The target was a putative restriction endonuclease domain-containing protein, or possibly one domain of it: MPDDGYRYELFEGHLVKMTPAGYTHDLYDMRVGSRLAVHVGQHGLGQVTTAETGSRSATDPDTERTPDAAFVSQARIDAAGEEQGYWTAAPDLAVEVASPNDTYTAVASKAMDWLDSGSRAVMVVDPRRESVTVSGSRSDIVILTGDEVLEIQDAVPGWTLPLRELFG

The starting design was a 72-residue minibinder with three helices: QSAKEELKSLIEFGVDVFKEYYGNKESEEELKKRLKKFFVEFEGVTEKDFDEQFDFYFSLMKKIVKRYLKLQ

Computed backbone of the complex, before any changes:
Amino acid sequence: MPDDGYRYELFEGHLVKMTPAGYTHDLYDMRVGSRLAVHVGQHGLGQVTTAETGSRSATDPDTERTPDAAFVSQARIDAAGEEQGYWTAAPDLAVEVASPNDTYTAVASKAMDWLDSGSRAVMVVDPRRESVTVSGSRSDIVILTGDEVLEIQDAVPGWTLPLRELFG
Amino acid sequence: QSAKEELKSLIEFGVDVFKEYYGNKESEEELKKRLKKFFVEFEGVTEKDFDEQFDFYFSLMKKIVKRYLKLQ
């Protein structure tokens, strides 16, 4: 059998493709997304989305580019009106979780593209380094590690995420 | 216990939920019950928050599961 680096499991007659490297990405995606959504919902700050938001279909949604998770402020939702939808503007916070196959340059480029598109902030979660990089502009970049606590007051007021709770 | 074991349980759970749902073996209401139990127990989400943001939690689990399951 060719070794393509994927593990396959049979599940009720269907092969399910499992990627060992994808496991950690998915865990952190789940953790950050859930933590952000709880805070946003508790404080009525707006909406949290993914590429699959609004999709009930078994087929892939036809979207060009969506961050791993996004926060759109209530102010932006109100300003855009229901006719335009959330997807016509960059989110207030874009969340990207780096995969093991991402180059540093590709990840940094995605983050800068979100800022250029109008996001207030971009956070990049790096599971390999156990770090979070928060960028508010090309000259306003903070790297968090260890026991530090993430705060992005300008984009998501009051939200805190201790890195030990994320990585630990 | 280990992050790897936790993740494997997450993927196996999510795959089962969406396979039953898209295979027409379970309703959206049953899917919602299963996802709610998961998010409340393992991610610290409250029942109120889950109910108010169901579309987001559905989308988050679906996004993750799609890497592991052909949904057609």

The site centered on a target helix carrying Y23, D26, L27, M30 and A37, flanked by strands around F11 and a loop bearing T50 and E52. The binder met it mainly with its first and third helices. Every structure and outcome here was computed, and none was measured. At each step, a script edited the incumbent, the best design so far.

We begin with K62N, in the binder's third helix. K62 had a salt bridge to target E52 and hydrogen bonds to target S55 and the S57 backbone. The variant underperformed the starting design in silico. Asparagine hardly reached any of those partners, so the shorter, neutral side chain probably gave up useful polar contacts.

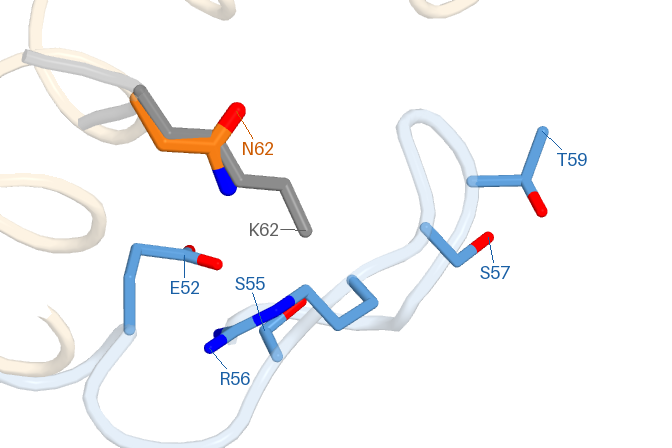
K62N beside target E52, S55 and S57, with the old side chain gray, the new one orange and target residues blue. Here and below, any dashes link polar atoms that lie close in one sampled model; the description keeps to bonds found in a majority of the models.

Next came D55E/F56Y. Binder D55 paired with target R56, while F56 lay against target G33, A37 and V48 through T50. In silico, the pair underperformed badly, leaving no reliable binding mode. An added hydroxyl may have fitted poorly on that largely nonpolar patch, but the longer acid could also have been responsible.

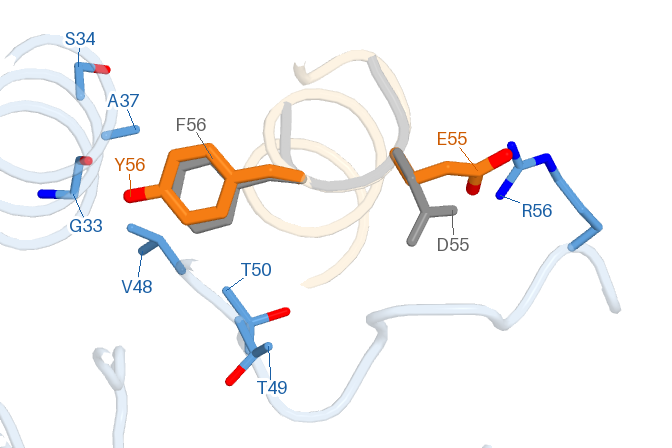
D55E/F56Y laid onto the earlier pose, near target G33, A37, T50 and R56.

The third step was Y57V/Y68I. Binder Y57 rested on target A37, and Y68 touched target V16 and M18 while hydrogen-bonding to D26. This variant also underperformed heavily in silico and could not be placed with confidence. Both replacements were smaller and branched near the backbone, which suits helices less well, and isoleucine could not supply the hydrogen bond.

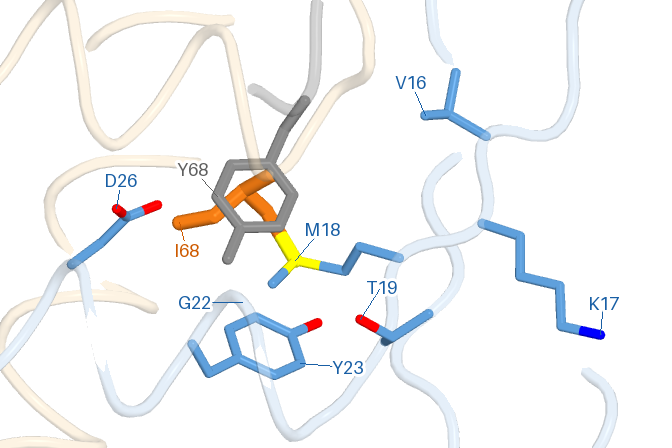
Y68I near target V16, M18 and D26.

Then came E43M/T46S, in the loop before the binder's third helix. E43 lay against target M30, and T46 had no lasting contact. The pair outperformed the incumbent in silico and replaced it. M43 packed against both M30 and R31 of the target. A flexible, nonpolar chain plausibly suited that surface better than an acid, though the two edits were never separated.

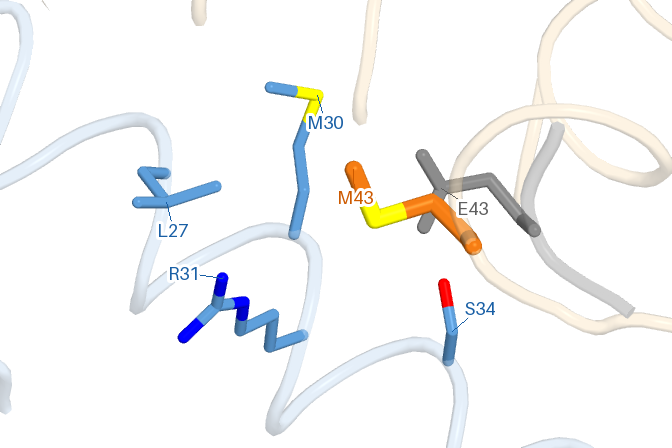
E43M beside target M30 and R31.

The fifth step, E52L, changed a binder glutamate that only grazed target G41. It underperformed by a wide margin in silico. Leucine settled against G41, but the pose shifted, and the binder's first helix lost contacts with target E9 and F11. The small local gain may have come at the expense of the wider fit.

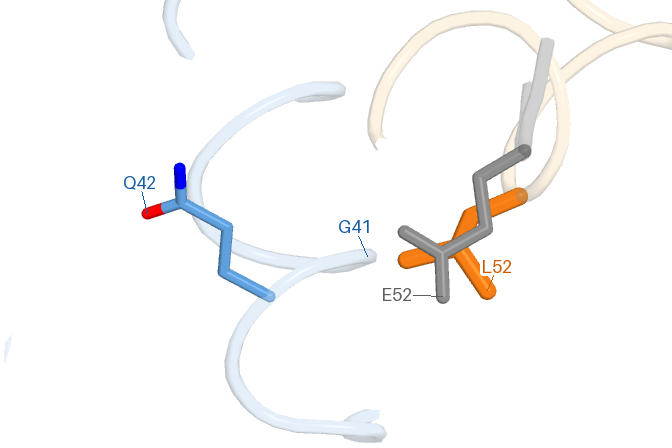
E52L near target G41 and Q42.

With K62H we return to the binder lysine that linked target E52, S55 and S57. In silico, the result was a severe underperformance. Histidine kept only a hydrogen bond to E52, and the first helix again lost contacts with target E9 and F11. In this setting, it apparently could not make up for lysine's reach and charge.

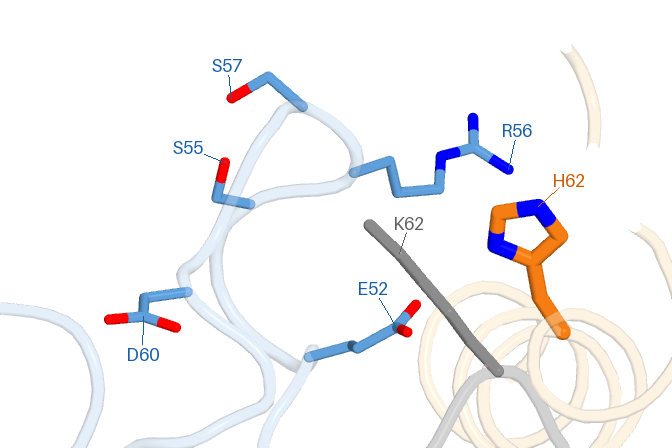
K62H near target E52, S55 and S57.

Step seven combined I11Y/M43H. Binder I11 touched target Y23, and M43 covered target M30 and R31. The combination greatly underperformed in silico. Y11 added a hydrogen bond to target D26, but H43 kept only M30, and binder Y68 lost its contacts with target T19 and P20. Either crowding by the new ring or the loss of methionine could have outweighed the extra bond.

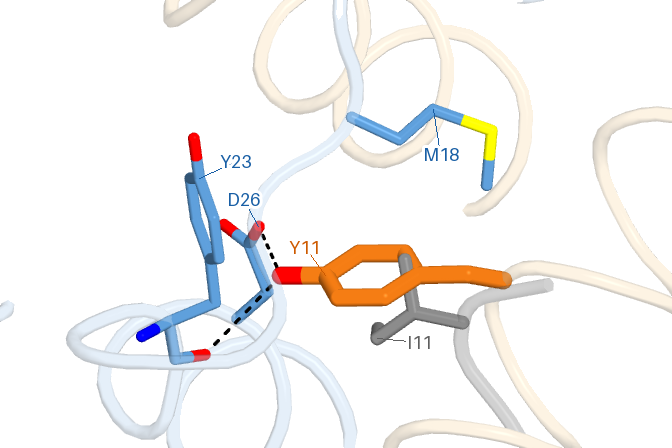
I11Y near target M18, Y23 and D26.

E28D/S59D followed. Binder E28, in the second helix, formed a salt bridge with target R56, while S59 hydrogen-bonded to target T50 and lay against E52. The variant underperformed sharply in silico, with no dependable docking arrangement. D59 would have put a negative charge beside the target's glutamate, and D28 may have been too short for its arginine.

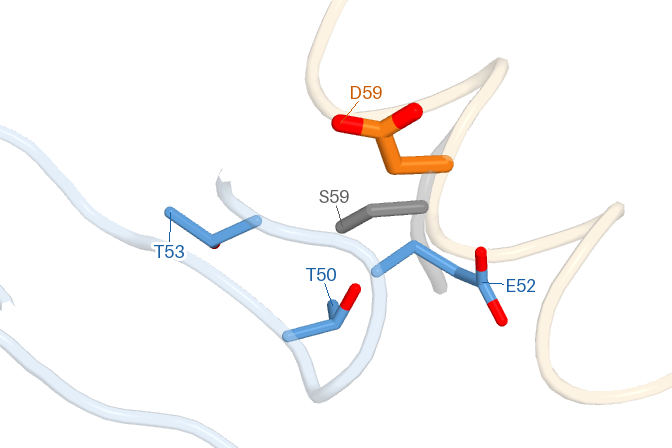
S59D beside target T50 and E52.

The ninth step was E52K/L69M. Binder E52 just brushed target G41, whereas L69, in the binder's tail, nestled against target F11, V16 and M18. Here the design underperformed the incumbent by far in silico, and its placement was uncertain. Methionine may have fitted the strands less snugly, although the earlier leucine result suggested that binder position 52 was itself sensitive.

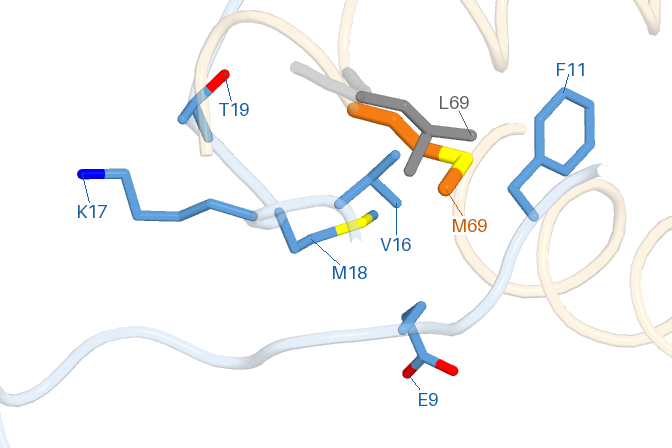
L69M laid onto the earlier pose, near target F11, V16 and M18.

Next, E12D/D55F/K63E altered three charged binder residues, which formed salt bridges with target R7, R56 and D29, respectively. K63 also hydrogen-bonded to the backbone of target D68. A large in silico underperformance followed, without a credible complex. Placing an acid among the target's acids at position 63 was a likely cause, but F55 also gave up a charge pair.

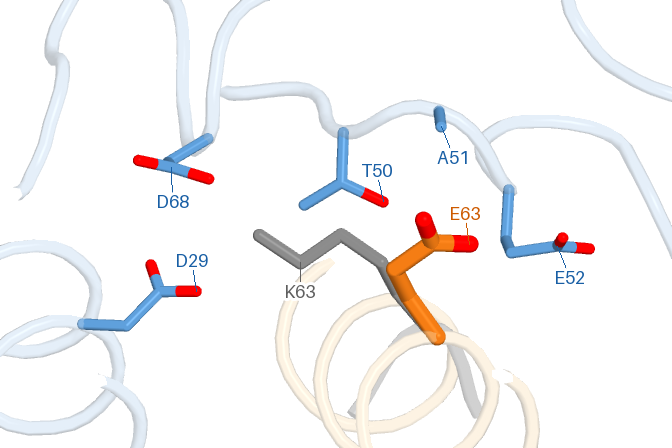
K63E laid onto the earlier pose, near target D29, E52 and D68.

Step eleven was K8E, at a lysine in the binder's first helix that leaned on target Y23. This edit alone underperformed drastically in silico, and no trustworthy pose emerged. The lost packing hardly explained so large an effect, though repulsion from nearby target E9 may have contributed.

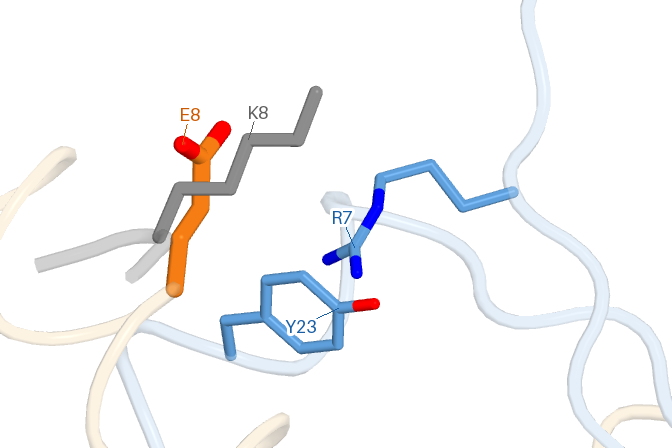
K8E near target R7 and Y23.

K8E/K19D repeated that edit and also replaced binder K19, then paired with target E9. It likewise underperformed greatly in silico, with no settled position on the target. Aspartate would have faced another acid, but K8E had done as much alone, so little could be learned about position 19.

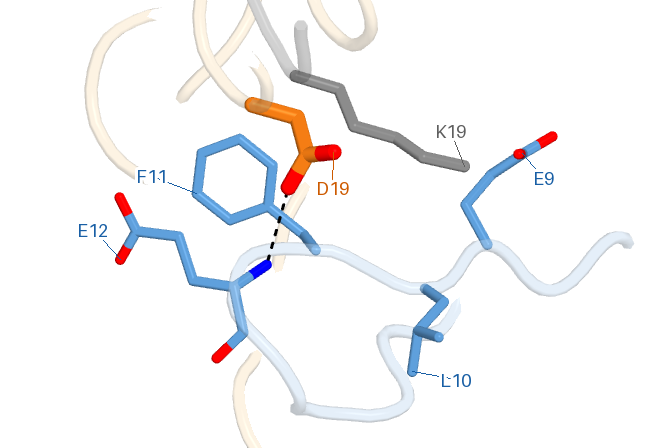
K19D near target E9, F11 and E12.

Then came V65Y/L71I. Binder V65 had no regular target partner, and L71, in the tail, touched target H14 and V16. In silico, this pair underperformed severely, and the binding mode became doubtful. A bulky tyrosine may have disturbed the binder's own packing, or isoleucine's different branching may have spoiled the tail's fit.

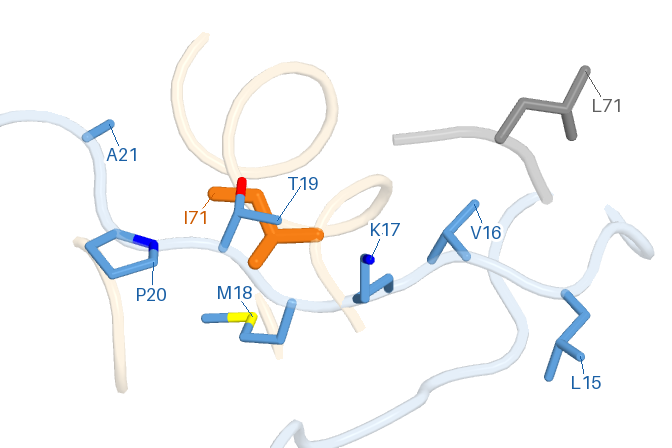
L71I laid onto the earlier pose, near target V16, K17 and M18.

Step fourteen, A3N, changed an alanine at the start of the binder's first helix that made no consistent target contact. It outperformed in silico and became the incumbent. The asparagine found no steady partner either, and contacts with target E9 and F11 disappeared, so the interface did not explain the gain.

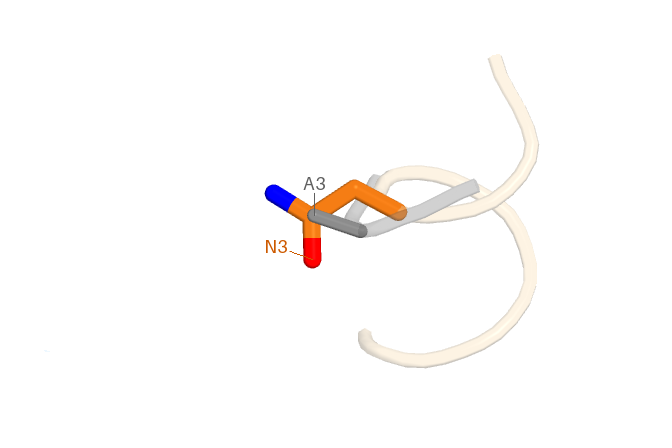
A3N, with no target residue close enough to be drawn.

The next step joined L7A/K19S/K62H. Binder L7 packed against target Y23 and L27, K19 by now had no stable partner, and K62 still linked target E52, S55 and S57. Together the edits outperformed in silico, and all three were carried forward. A7 kept both neighbors, S19 stayed free, and H62 packed against and hydrogen-bonded to target E52. Binder N3 now touched target L27 and hydrogen-bonded to Y28 and R31, while binder Y22 let go of target R56 and S57.

The smaller alanine may have let the first helix settle closer, though no edit could be credited alone. K62H had done poorly on an earlier incumbent, so its effect seemed to depend on the surrounding sequence.

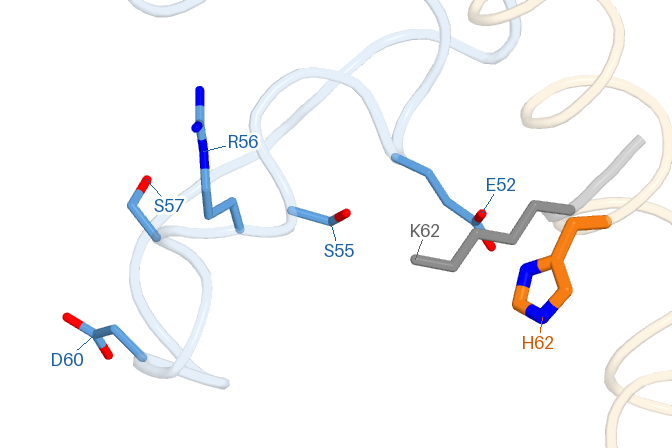
K62H, from L7A/K19S/K62H, near target E52, S55 and S57.

Step sixteen was D16S/F38R/V45L. Binder D16 touched target F11 and sat near the like-charged E12, while F38 packed on target M30 and V45 on target V38. The trio underperformed in silico. S16 gained a hydrogen bond to target E12, but R38 left M30 and L45 scarcely met V38. The lost nonpolar packing probably cost more than the polar contact returned.

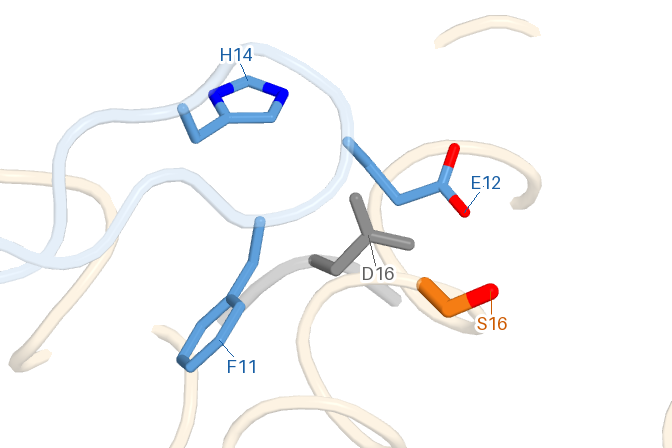
D16S near target F11, E12 and H14.

The best design overall was therefore the one from step fifteen, carrying A3N/L7A/K19S/E43M/T46S/K62H. It far outperformed the start in silico, with a confidently predicted interface: QSNKEEAKSLIEFGVDVFSEYYGNKESEEELKKRLKKFFVEFMGVSEKDFDEQFDFYFSLMHKIVKRYLKLQ

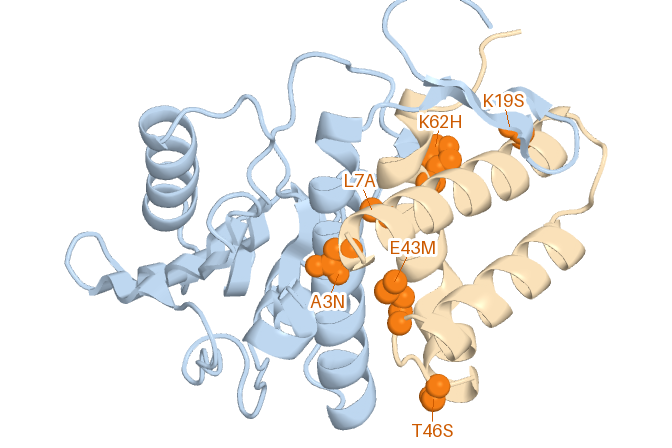
The final complex, with the target pale blue, the binder pale orange and side chains that differ from the start shown as orange spheres.

So what did this target want? The predictions favored nonpolar cover over its central helix. Binder L10, F38, F39, M43, L60, M61 and I64 surrounded target M30, F56 lay over G33 and A37, and V45 met V38. Along the first helix, the preferred combination had a small residue at 7, isoleucine at 11, and asparagine at 3 reaching target Y28 and R31.

Around that core, the predictions favored side chains that complemented the target's acids: binder K63 for D29, K66 for E52, and R67 and Y68 for D26. A small hydroxyl at binder 59 served target T50, and position 62 took lysine or, in the right company, histidine. Many of these positions were never varied alone, so their roles remained inferences.

The clearest single edits to avoid were glutamate at binder position 8, leucine at 52 and, more mildly, asparagine at 62. With less certainty, the predictions also argued against acids at 59 or 63, and against giving up packing on target M30 for a hydrogen bond elsewhere.